The binder covers a mostly helical face of Gsl4224, a protein from Gloeobacter, where a strip of nonpolar side chains runs between largely acidic borders.

Target sequence: MTVTLQKVETEIIEILMEMTADWDLDVEQIQPQTSLVEELEFASIDYVHLVVEIEEHFQRKLDFSELILRDGKYVSDISVQELVNFVTRKLNQD

Starting minibinder, 91 residues: GPRRRFRALLRSLFDFLKDFPPDILKFSDGKEGEIDESSFVKAADKFIDLFEEVAKNSGDEEKKEVIEKAIKQLKDLFKRVLKLVELWRKQ

Modelled complex:
């Protein structure tokens, strides 16, 4: 599969907006610099939910442990840009 | 708003009880050292049992409702993970 970074960004932001629609966040717009934990208030369950949403959306196995885990532990936070870069890279690798 | 307060309680619950087991992500990825399906189901059941125990012993109705909603989310999520893993095995 070959996808542009801009297409992936649009689709990821839509997924994040849908996941957080009723969370009553202070964030007005989800942007590339937006952090998942600090700004979108993700708990660890929300990372797993996000993985499922993205892989169902693209119908691809994306190996998210490479992004979300470091040394077997959850990373402290991830930006939308980091997420988009990861997904775009994986989709273009086949 | 009330949904923001629900989210804060949910985050506090995960901080108190424990994070989602990282091995569930490794199972979903199918990486080397991956957990087989039987081990995944056992780990998932133990995690849900932990939340069910806290809910049964809670004297706070608001916390009990948060925990019960989290349990529903956990069960749904585990089913979706299994469905995805099965889908990828067929590819």
């Amino acid at each position: 599969m070959t996808v542009t970074l801009q297409k992936v960004e649009t689709e990821i932001i839509e997924i994040l907006m849908e996941m957080t629609a009723d969370w009553d966040l202070d964030v007005e717009q989800i942007q590339p610099q937006t952090s998942l934990v600090e700004e979108l208030e993700f708990a660890s369950i929300d990372y797993v939910h996000l993985v499922v949403e993205i892989e169902e959306h693209f119908q691809r196995k994306l190996d998210f442990s490479e992004l979300i885990l470091r040394d077997g532990k959850y990373v402290s936070d991830i930006s939308v840009q980091e997420l988009v870069n990861f997904v775009t890279r994986k989709l273009n690798q086949d | 708003g009330p949904r923001r307060r629900f989210r804060a309680l949910l985050r506090s619950l995960f901080d108190f009880l424990k994070d989602f087991p990282p091995d569930i992500l490794k199972f979903s990825d199918g990486k080397e050292g991956e957990i087989d399906e039987s081990s995944f189901v056992k780990a998932a059941d133990k995690f849900i049992d932990l939340f069910e125990e806290v809910a049964k012993n809670s004297g706070d109705e608001e916390k009990k409702e948060v925990i019960e909603k989290a349990i529903k989310q956990l069960k749904d999520l585990f089913k979706r993970v299994l469905k995805l893993v099965e889908l990828w095995r067929k590819q």

The strip comprises target Ile45, Val48, Val51 and Val52, with Ile68, Leu69 and Tyr74 alongside, and binder helices 1 and 3 lie against it. All structures and binding effects described here come from computation rather than measurement. Each trial makes mutations in the parent, the best binder so far, and is compared with it.

## Trial 1: positions 22, 74 and 80

Pro22 to Glu, Leu74 to Ile and Arg80 to Val together rank far worse, with no reliable pose. In the parent, Pro22 rests on target Leu69 and Tyr74, Leu74 touches target Ile45, and Arg80 forms salt bridges with target Glu53 and Glu56. Adding charge at a nonpolar contact and removing it beside acids could both be costly.

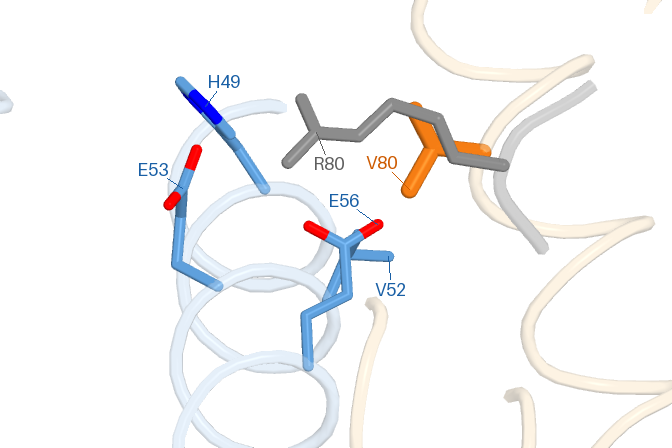
Arg80 to Val on the parent's pose, with the old side chain gray, the new one orange, and target His49, Val52, Glu53 and Glu56 blue. Each close-up shows one of several predicted models, with close polar atoms joined by dashes; the discussion ignores those that don't recur across predictions.

## Trial 2: position 88

Trp88 to Arg is computed to be unfavorable. The tryptophan, on helix 3, lies against target Arg60 and Lys61. Arginine keeps only the lysine contact and brings a positive charge close to it, so repulsion and lost packing probably both contribute.

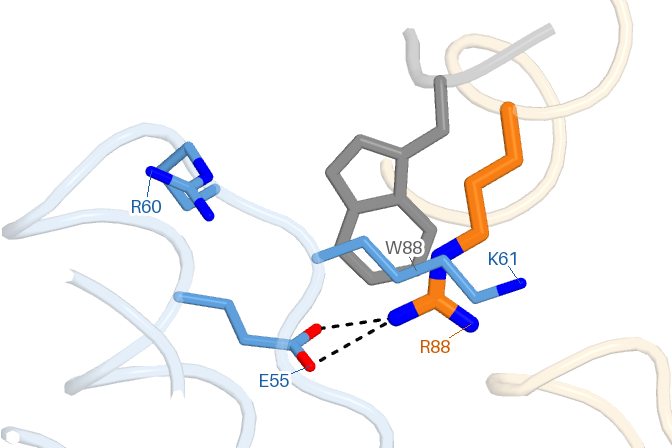
Trp88 to Arg beside target Glu55, Arg60 and Lys61.

## Trial 3: position 77

With Leu77 to Lys, the design ranks far lower and cannot be placed with confidence. This helix 3 leucine nestles among target Ile45, Val48, His49 and Val52. Lysine would probably have to shed water there without a compensating acidic partner.

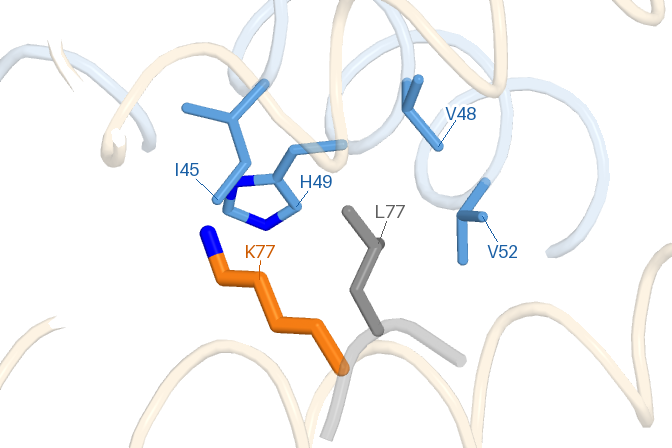
Leu77 to Lys on the parent's pose, among target Ile45, Val48, His49 and Val52.

## Trial 4: positions 4, 11 and 80

The combination of Arg4 to Met, Arg11 to Ile and Arg80 to Trp greatly underperforms in silico, yielding no dependable complex. The parent's Arg4 pairs with target Asp26 and Glu41, and its Arg11 lies along target Glu41, Phe42 and Ala43. With Arg80 also gone, charge complementarity plausibly suffers at both acidic borders.

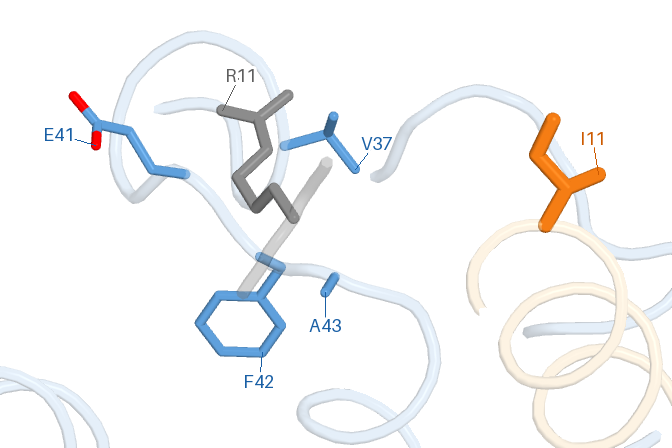
Arg11 to Ile overlaid on the parent, near target Glu41, Phe42 and Ala43.

## Trial 5: positions 21, 25 and 84

Pro21 to Glu, Leu25 to Glu and Leu84 to Gln rank far worse, leaving the pose uncertain. Pro21 only grazes the target, but Leu25 fits among target Val48, Ile68, Leu69 and Tyr74, and Leu84 covers target Val52 and Glu56. Polar replacements for these leucines probably suit the strip poorly.

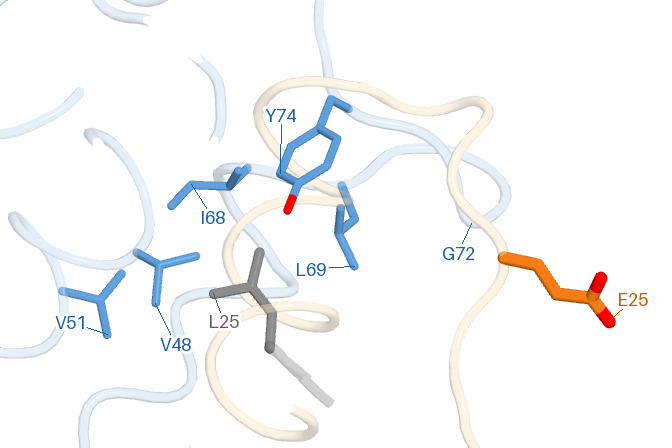
Leu25 to Glu on the parent's pose, facing target Val48, Ile68, Leu69 and Tyr74.

## Trial 6: positions 1, 21 and 29

Gly1 to Phe, Pro21 to Glu and Asp29 to Glu leave the ranking about the same and are not kept. Position 1 has no lasting target contact either way. Glu21 gains hydrogen bonds to target Ser44 and the Ile45 backbone, while Glu29 loses those that aspartate makes to target Phe64 and Ser65. Gain and loss may cancel.

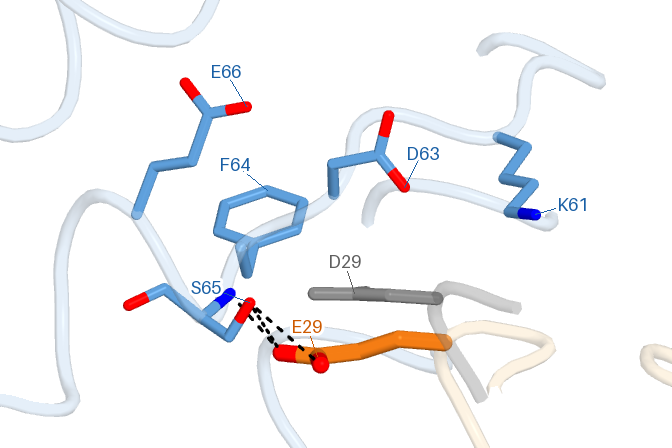
Asp29 to Glu beside target Lys61, Asp63, Phe64 and Ser65.

## Trial 7: positions 77, 84 and 87

Leu77 to Phe, Leu84 to Trp and Leu87 to Lys are computed to be strongly unfavorable, and no clear binding mode emerges. Leu77 and Leu84 both meet target Val52, whereas Leu87 merely brushes target Gln59. Larger rings may crowd helix 3 off the surface, although no mutation is isolated.

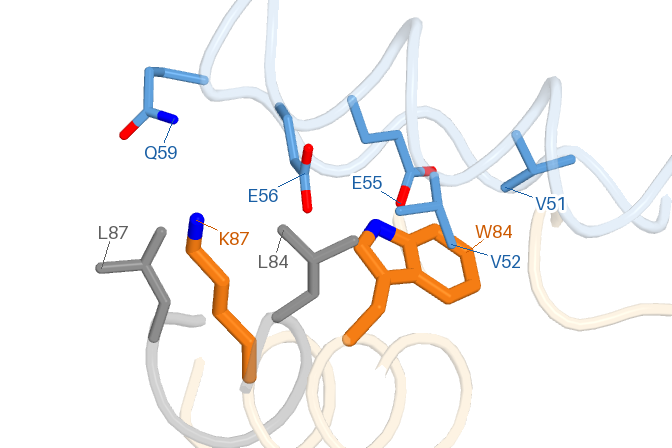
Leu84 to Trp and Leu87 to Lys overlaid on the parent, near target Val52, Glu56 and Gln59.

## Trial 8: position 74

Leu74 to Met ranks about level with the parent, which stays. This helix 3 position loosens its contact with target Ile45, while binder Arg11 gains a salt bridge to target Glu41. The site appears to tolerate a different nonpolar shape.

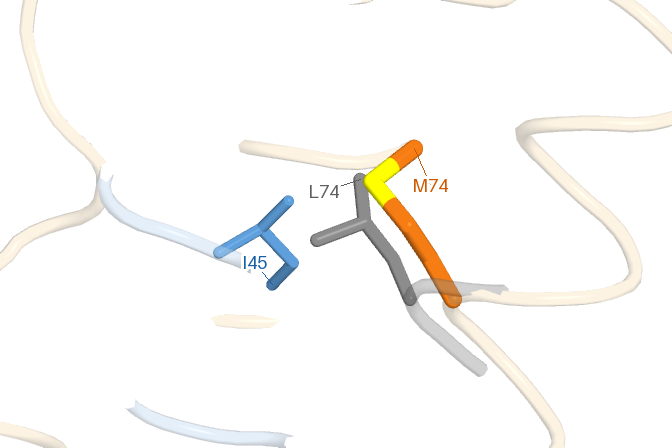
Leu74 to Met next to target Ile45.

## Trial 9: positions 14, 21 and 81

With Phe14 to Met, Pro21 to Leu and Val81 to Ile, the modelled interaction gets stronger, and this variant becomes the parent. Met14 preserves the contact with target Ile45. Leu21 reaches further than proline, settling against target Ser44, Ile45 and Tyr74, with a backbone hydrogen bond to the tyrosine. On helix 3, Ile81 sits more firmly on target Val52. Fuller nonpolar coverage is a likely reason, but the credit belongs to the set.

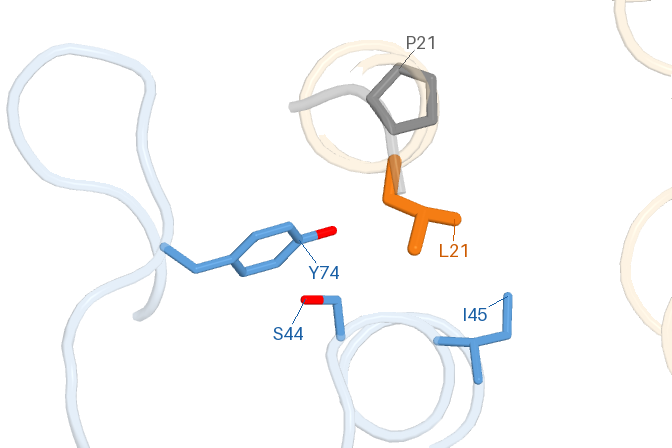
Pro21 to Leu beside target Ser44, Ile45 and Tyr74.

## Trial 10: positions 21, 22 and 88

Leu21 to Lys, Pro22 to Asp and Trp88 to Phe rank far lower, without a trustworthy pose. The helix 1 mutations put charges where the parent covers target Ile45, Leu69 and Tyr74. Phenylalanine also lacks the ring NH that lets Trp88 hydrogen-bond to target Glu55 in this parent. Either change could matter.

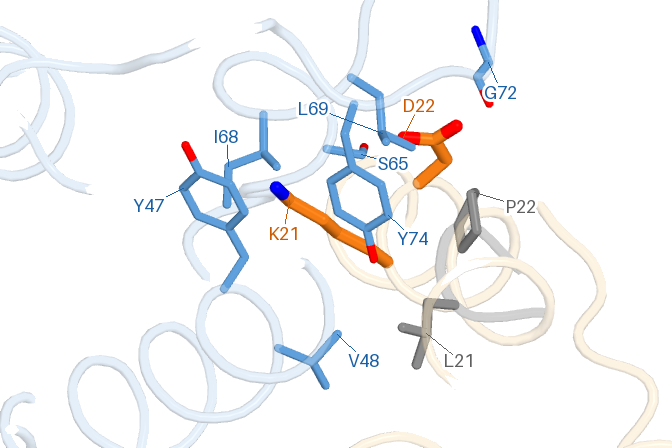
Leu21 to Lys and Pro22 to Asp on the parent's pose, near target Val48, Leu69 and Tyr74.

## Trial 11: position 25

Leu25 to Glu alone makes the modelled interaction much weaker. Leucine contacts target Val51, Ser65, Ile68 and Leu69, whereas glutamate only skims Leu69. A turn away, binder Leu21 loses its packing on target Ile45 and its hydrogen bond to target Tyr74. A carboxylate on this oily patch seems to unsettle the neighboring stretch of helix 1.

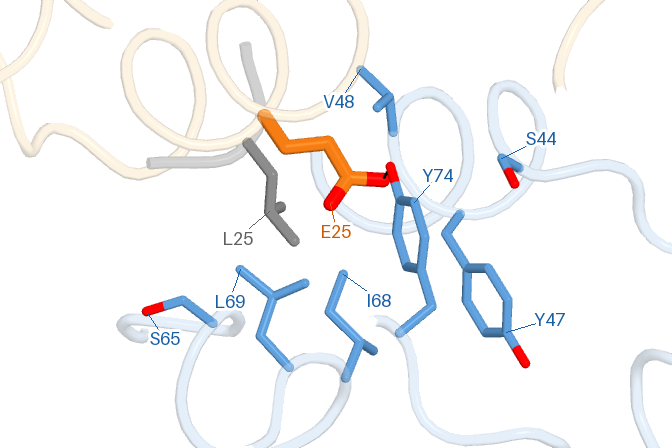
Leu25 to Glu among target Val48, Ser65, Ile68, Leu69 and Tyr74.

## Trial 12: positions 4, 31 and 74

Arg4 to Lys, Lys31 to Leu and Leu74 to Asp underperform badly in silico, and the complex is poorly defined. Position 4 keeps its charge, and Lys31, in a loop, has only glancing contact with target Asp63 and Ser65. The likeliest liability is aspartate against target Ile45, at a position that accepts methionine.

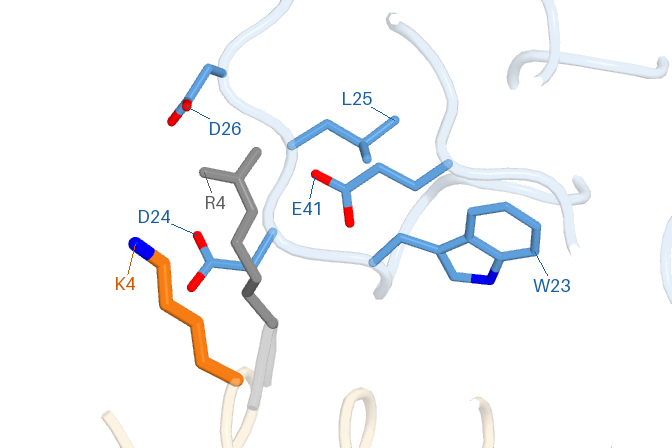
Arg4 to Lys near target Asp24, Asp26 and Glu41.

## Trial 13: positions 7, 87 and 88

The variant carrying Arg7 to Met, Leu87 to Glu and Trp88 to Tyr ranks far worse and finds no convincing placement. Arg7 lies on target Trp23 and pairs with target Asp46, a salt bridge methionine cannot make. Tyrosine may also cover target Gln59, Arg60 and Lys61 less well, while Glu87 adds acid facing an already acidic target.

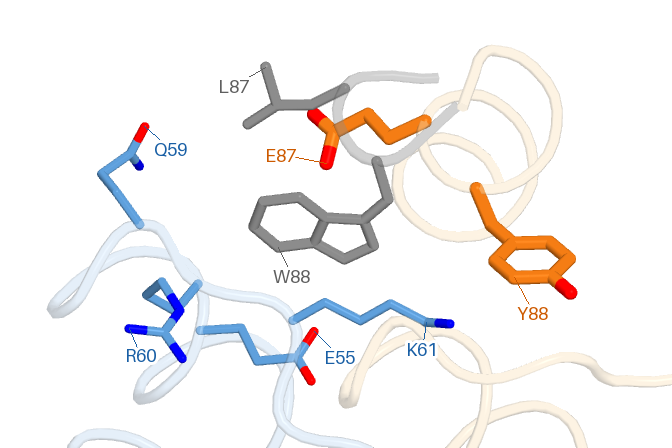
Trp88 to Tyr and Leu87 to Glu overlaid on the parent, beside target Glu55, Gln59, Arg60 and Lys61.

## Trial 14: positions 7, 24 and 29

Arg7 to Tyr, Ile24 to Trp and Asp29 to Ala are computed to be highly unfavorable. Tyr7 loses the salt bridge to target Asp46, and Trp24 gives up isoleucine's packing on target Val48. Ala29 loses the hydrogen bonds to target Lys61, Phe64 and Ser65. Helix 1 thus loosens along its length, apparently outweighing any relief from removing an acid near target Glu55 and Asp63.

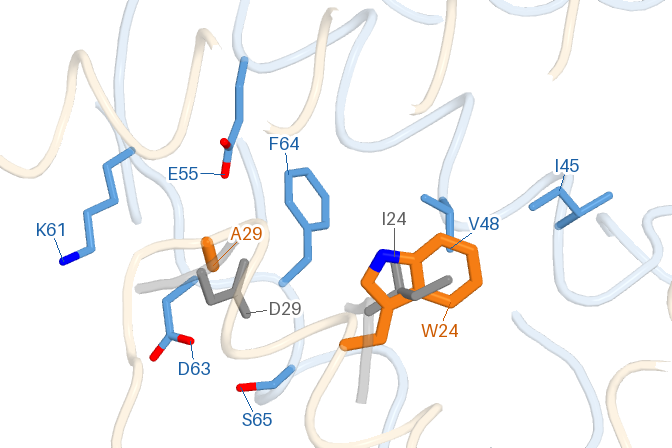
Asp29 to Ala and Ile24 to Trp with target Ile45, Val48, Lys61, Phe64 and Ser65.

## Trial 15: position 28

Ser28 to Ile ranks higher and is carried forward. Serine scarcely reaches target Val51 and Glu55, whereas the larger, branched isoleucine packs against the valine. Elsewhere on helix 1, Leu10 gains contact with target Ile45, and Leu25 with target Tyr74. The benefit plausibly comes from covering nonpolar surface that serine leaves underused.

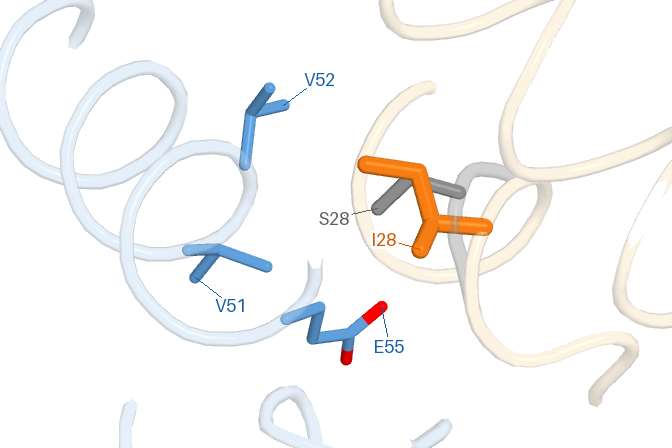
Ser28 to Ile beside target Val51, Val52 and Glu55.

## Trial 16: positions 22, 74 and 80

Pro22 to Val, Leu74 to Asn and Arg80 to Glu rank far lower, giving no credible pose. Glu80 would turn attraction to target Glu53 and Glu56 into repulsion, and Asn74 would set a polar amide against target Ile45. The effect of valine beside target Leu69 and Tyr74 cannot be separated from these.

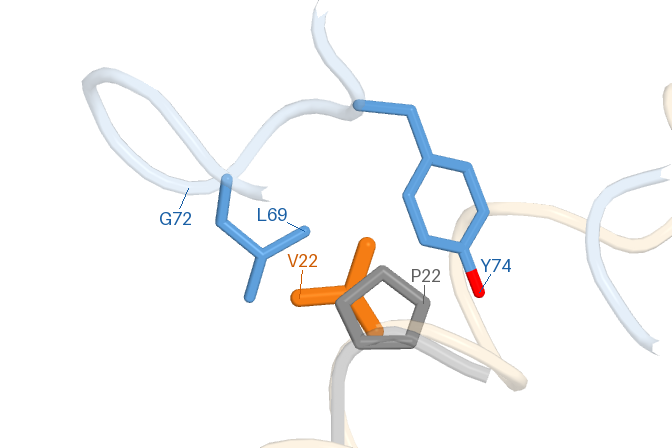
Pro22 to Val on the parent's pose, near target Leu69, Gly72 and Tyr74.

## Trial 17: positions 81, 84 and 88

After Ile81 to Trp, Leu84 to Tyr and Trp88 to Gly, the design ranks far worse and its docking is uncertain. Ile81 lightly touches target Val48 and Val52 in this parent, and Leu84 already rests on the latter, so aromatic rings may not fit. Glycine removes the side chain covering target Gln59, Arg60 and Lys61 and may fray helix 3.

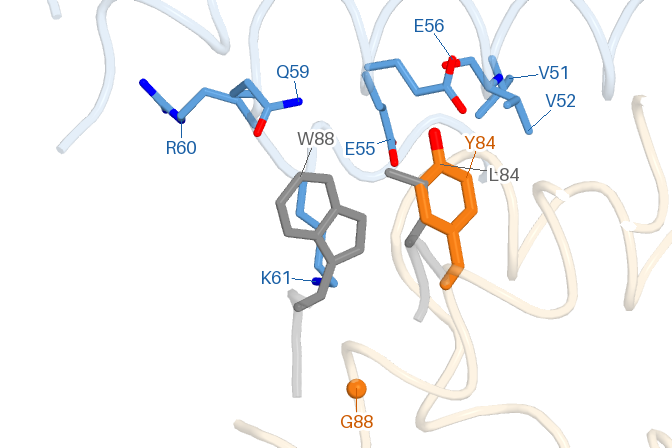
Trp88 to Gly and Leu84 to Tyr overlaid on the parent, facing target Val52, Glu55, Glu56, Arg60 and Lys61.

## Trial 18: position 87

Leu87 to Lys is computed to be roughly neutral and is not retained. Lysine turns a marginal contact with target Gln59 into a hydrogen bond, while binder Leu10 loses its packing on target Ile45. A bond at the rim competes with water and may add little.

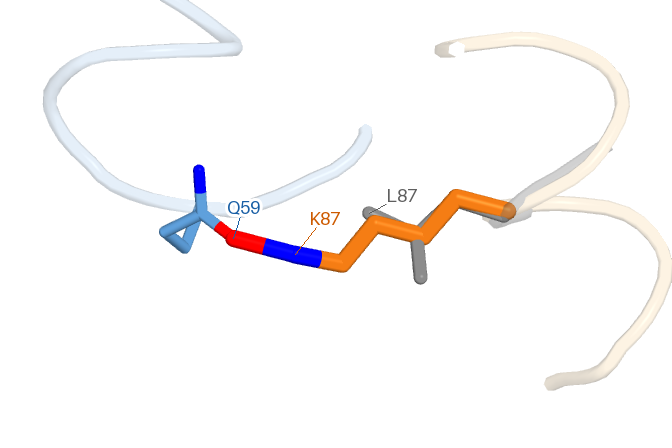
Leu87 to Lys next to target Gln59.

## The resulting design

The best design comes from trial 15 and ranks far better than the start, with a confidently predicted interface. It carries Phe14 to Met, Pro21 to Leu, Ser28 to Ile and Val81 to Ile.

Final sequence: GPRRRFRALLRSLMDFLKDFLPDILKFIDGKEGEIDESSFVKAADKFIDLFEEVAKNSGDEEKKEVIEKAIKQLKDLFKRILKLVELWRKQ

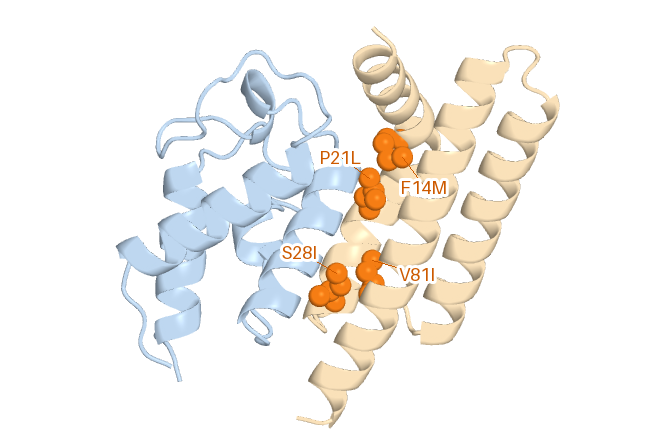
The final complex, with the target pale blue, the binder pale orange and the side chains that differ from the start as orange spheres.

The predictions favor medium-sized nonpolar side chains over the target's strip. Single mutations give the clearest support to binder Leu25 against target Ile68 and Leu69, binder Ile28 against target Val51, and binder Leu77 against target Ile45, His49 and Val52. The binder's Met14, Leu21 and Ile81 are favored as a group, and its Pro22, Ile24, Leu84 and either leucine or methionine at 74 extend the cover.

Around this center, the models prefer binder Trp88 to arginine beside target Lys61. They also favor keeping the binder's arginines at 4, 7, 11 and 80 opposite the acidic borders, and a hydrogen-bonding residue such as aspartate at 29, although that evidence comes from combined mutations. The predictions argue against charges at binder positions 25 and 77 and, less directly, against removing the border salt bridges or placing bulky aromatic rings at positions 24, 77, 81 and 84.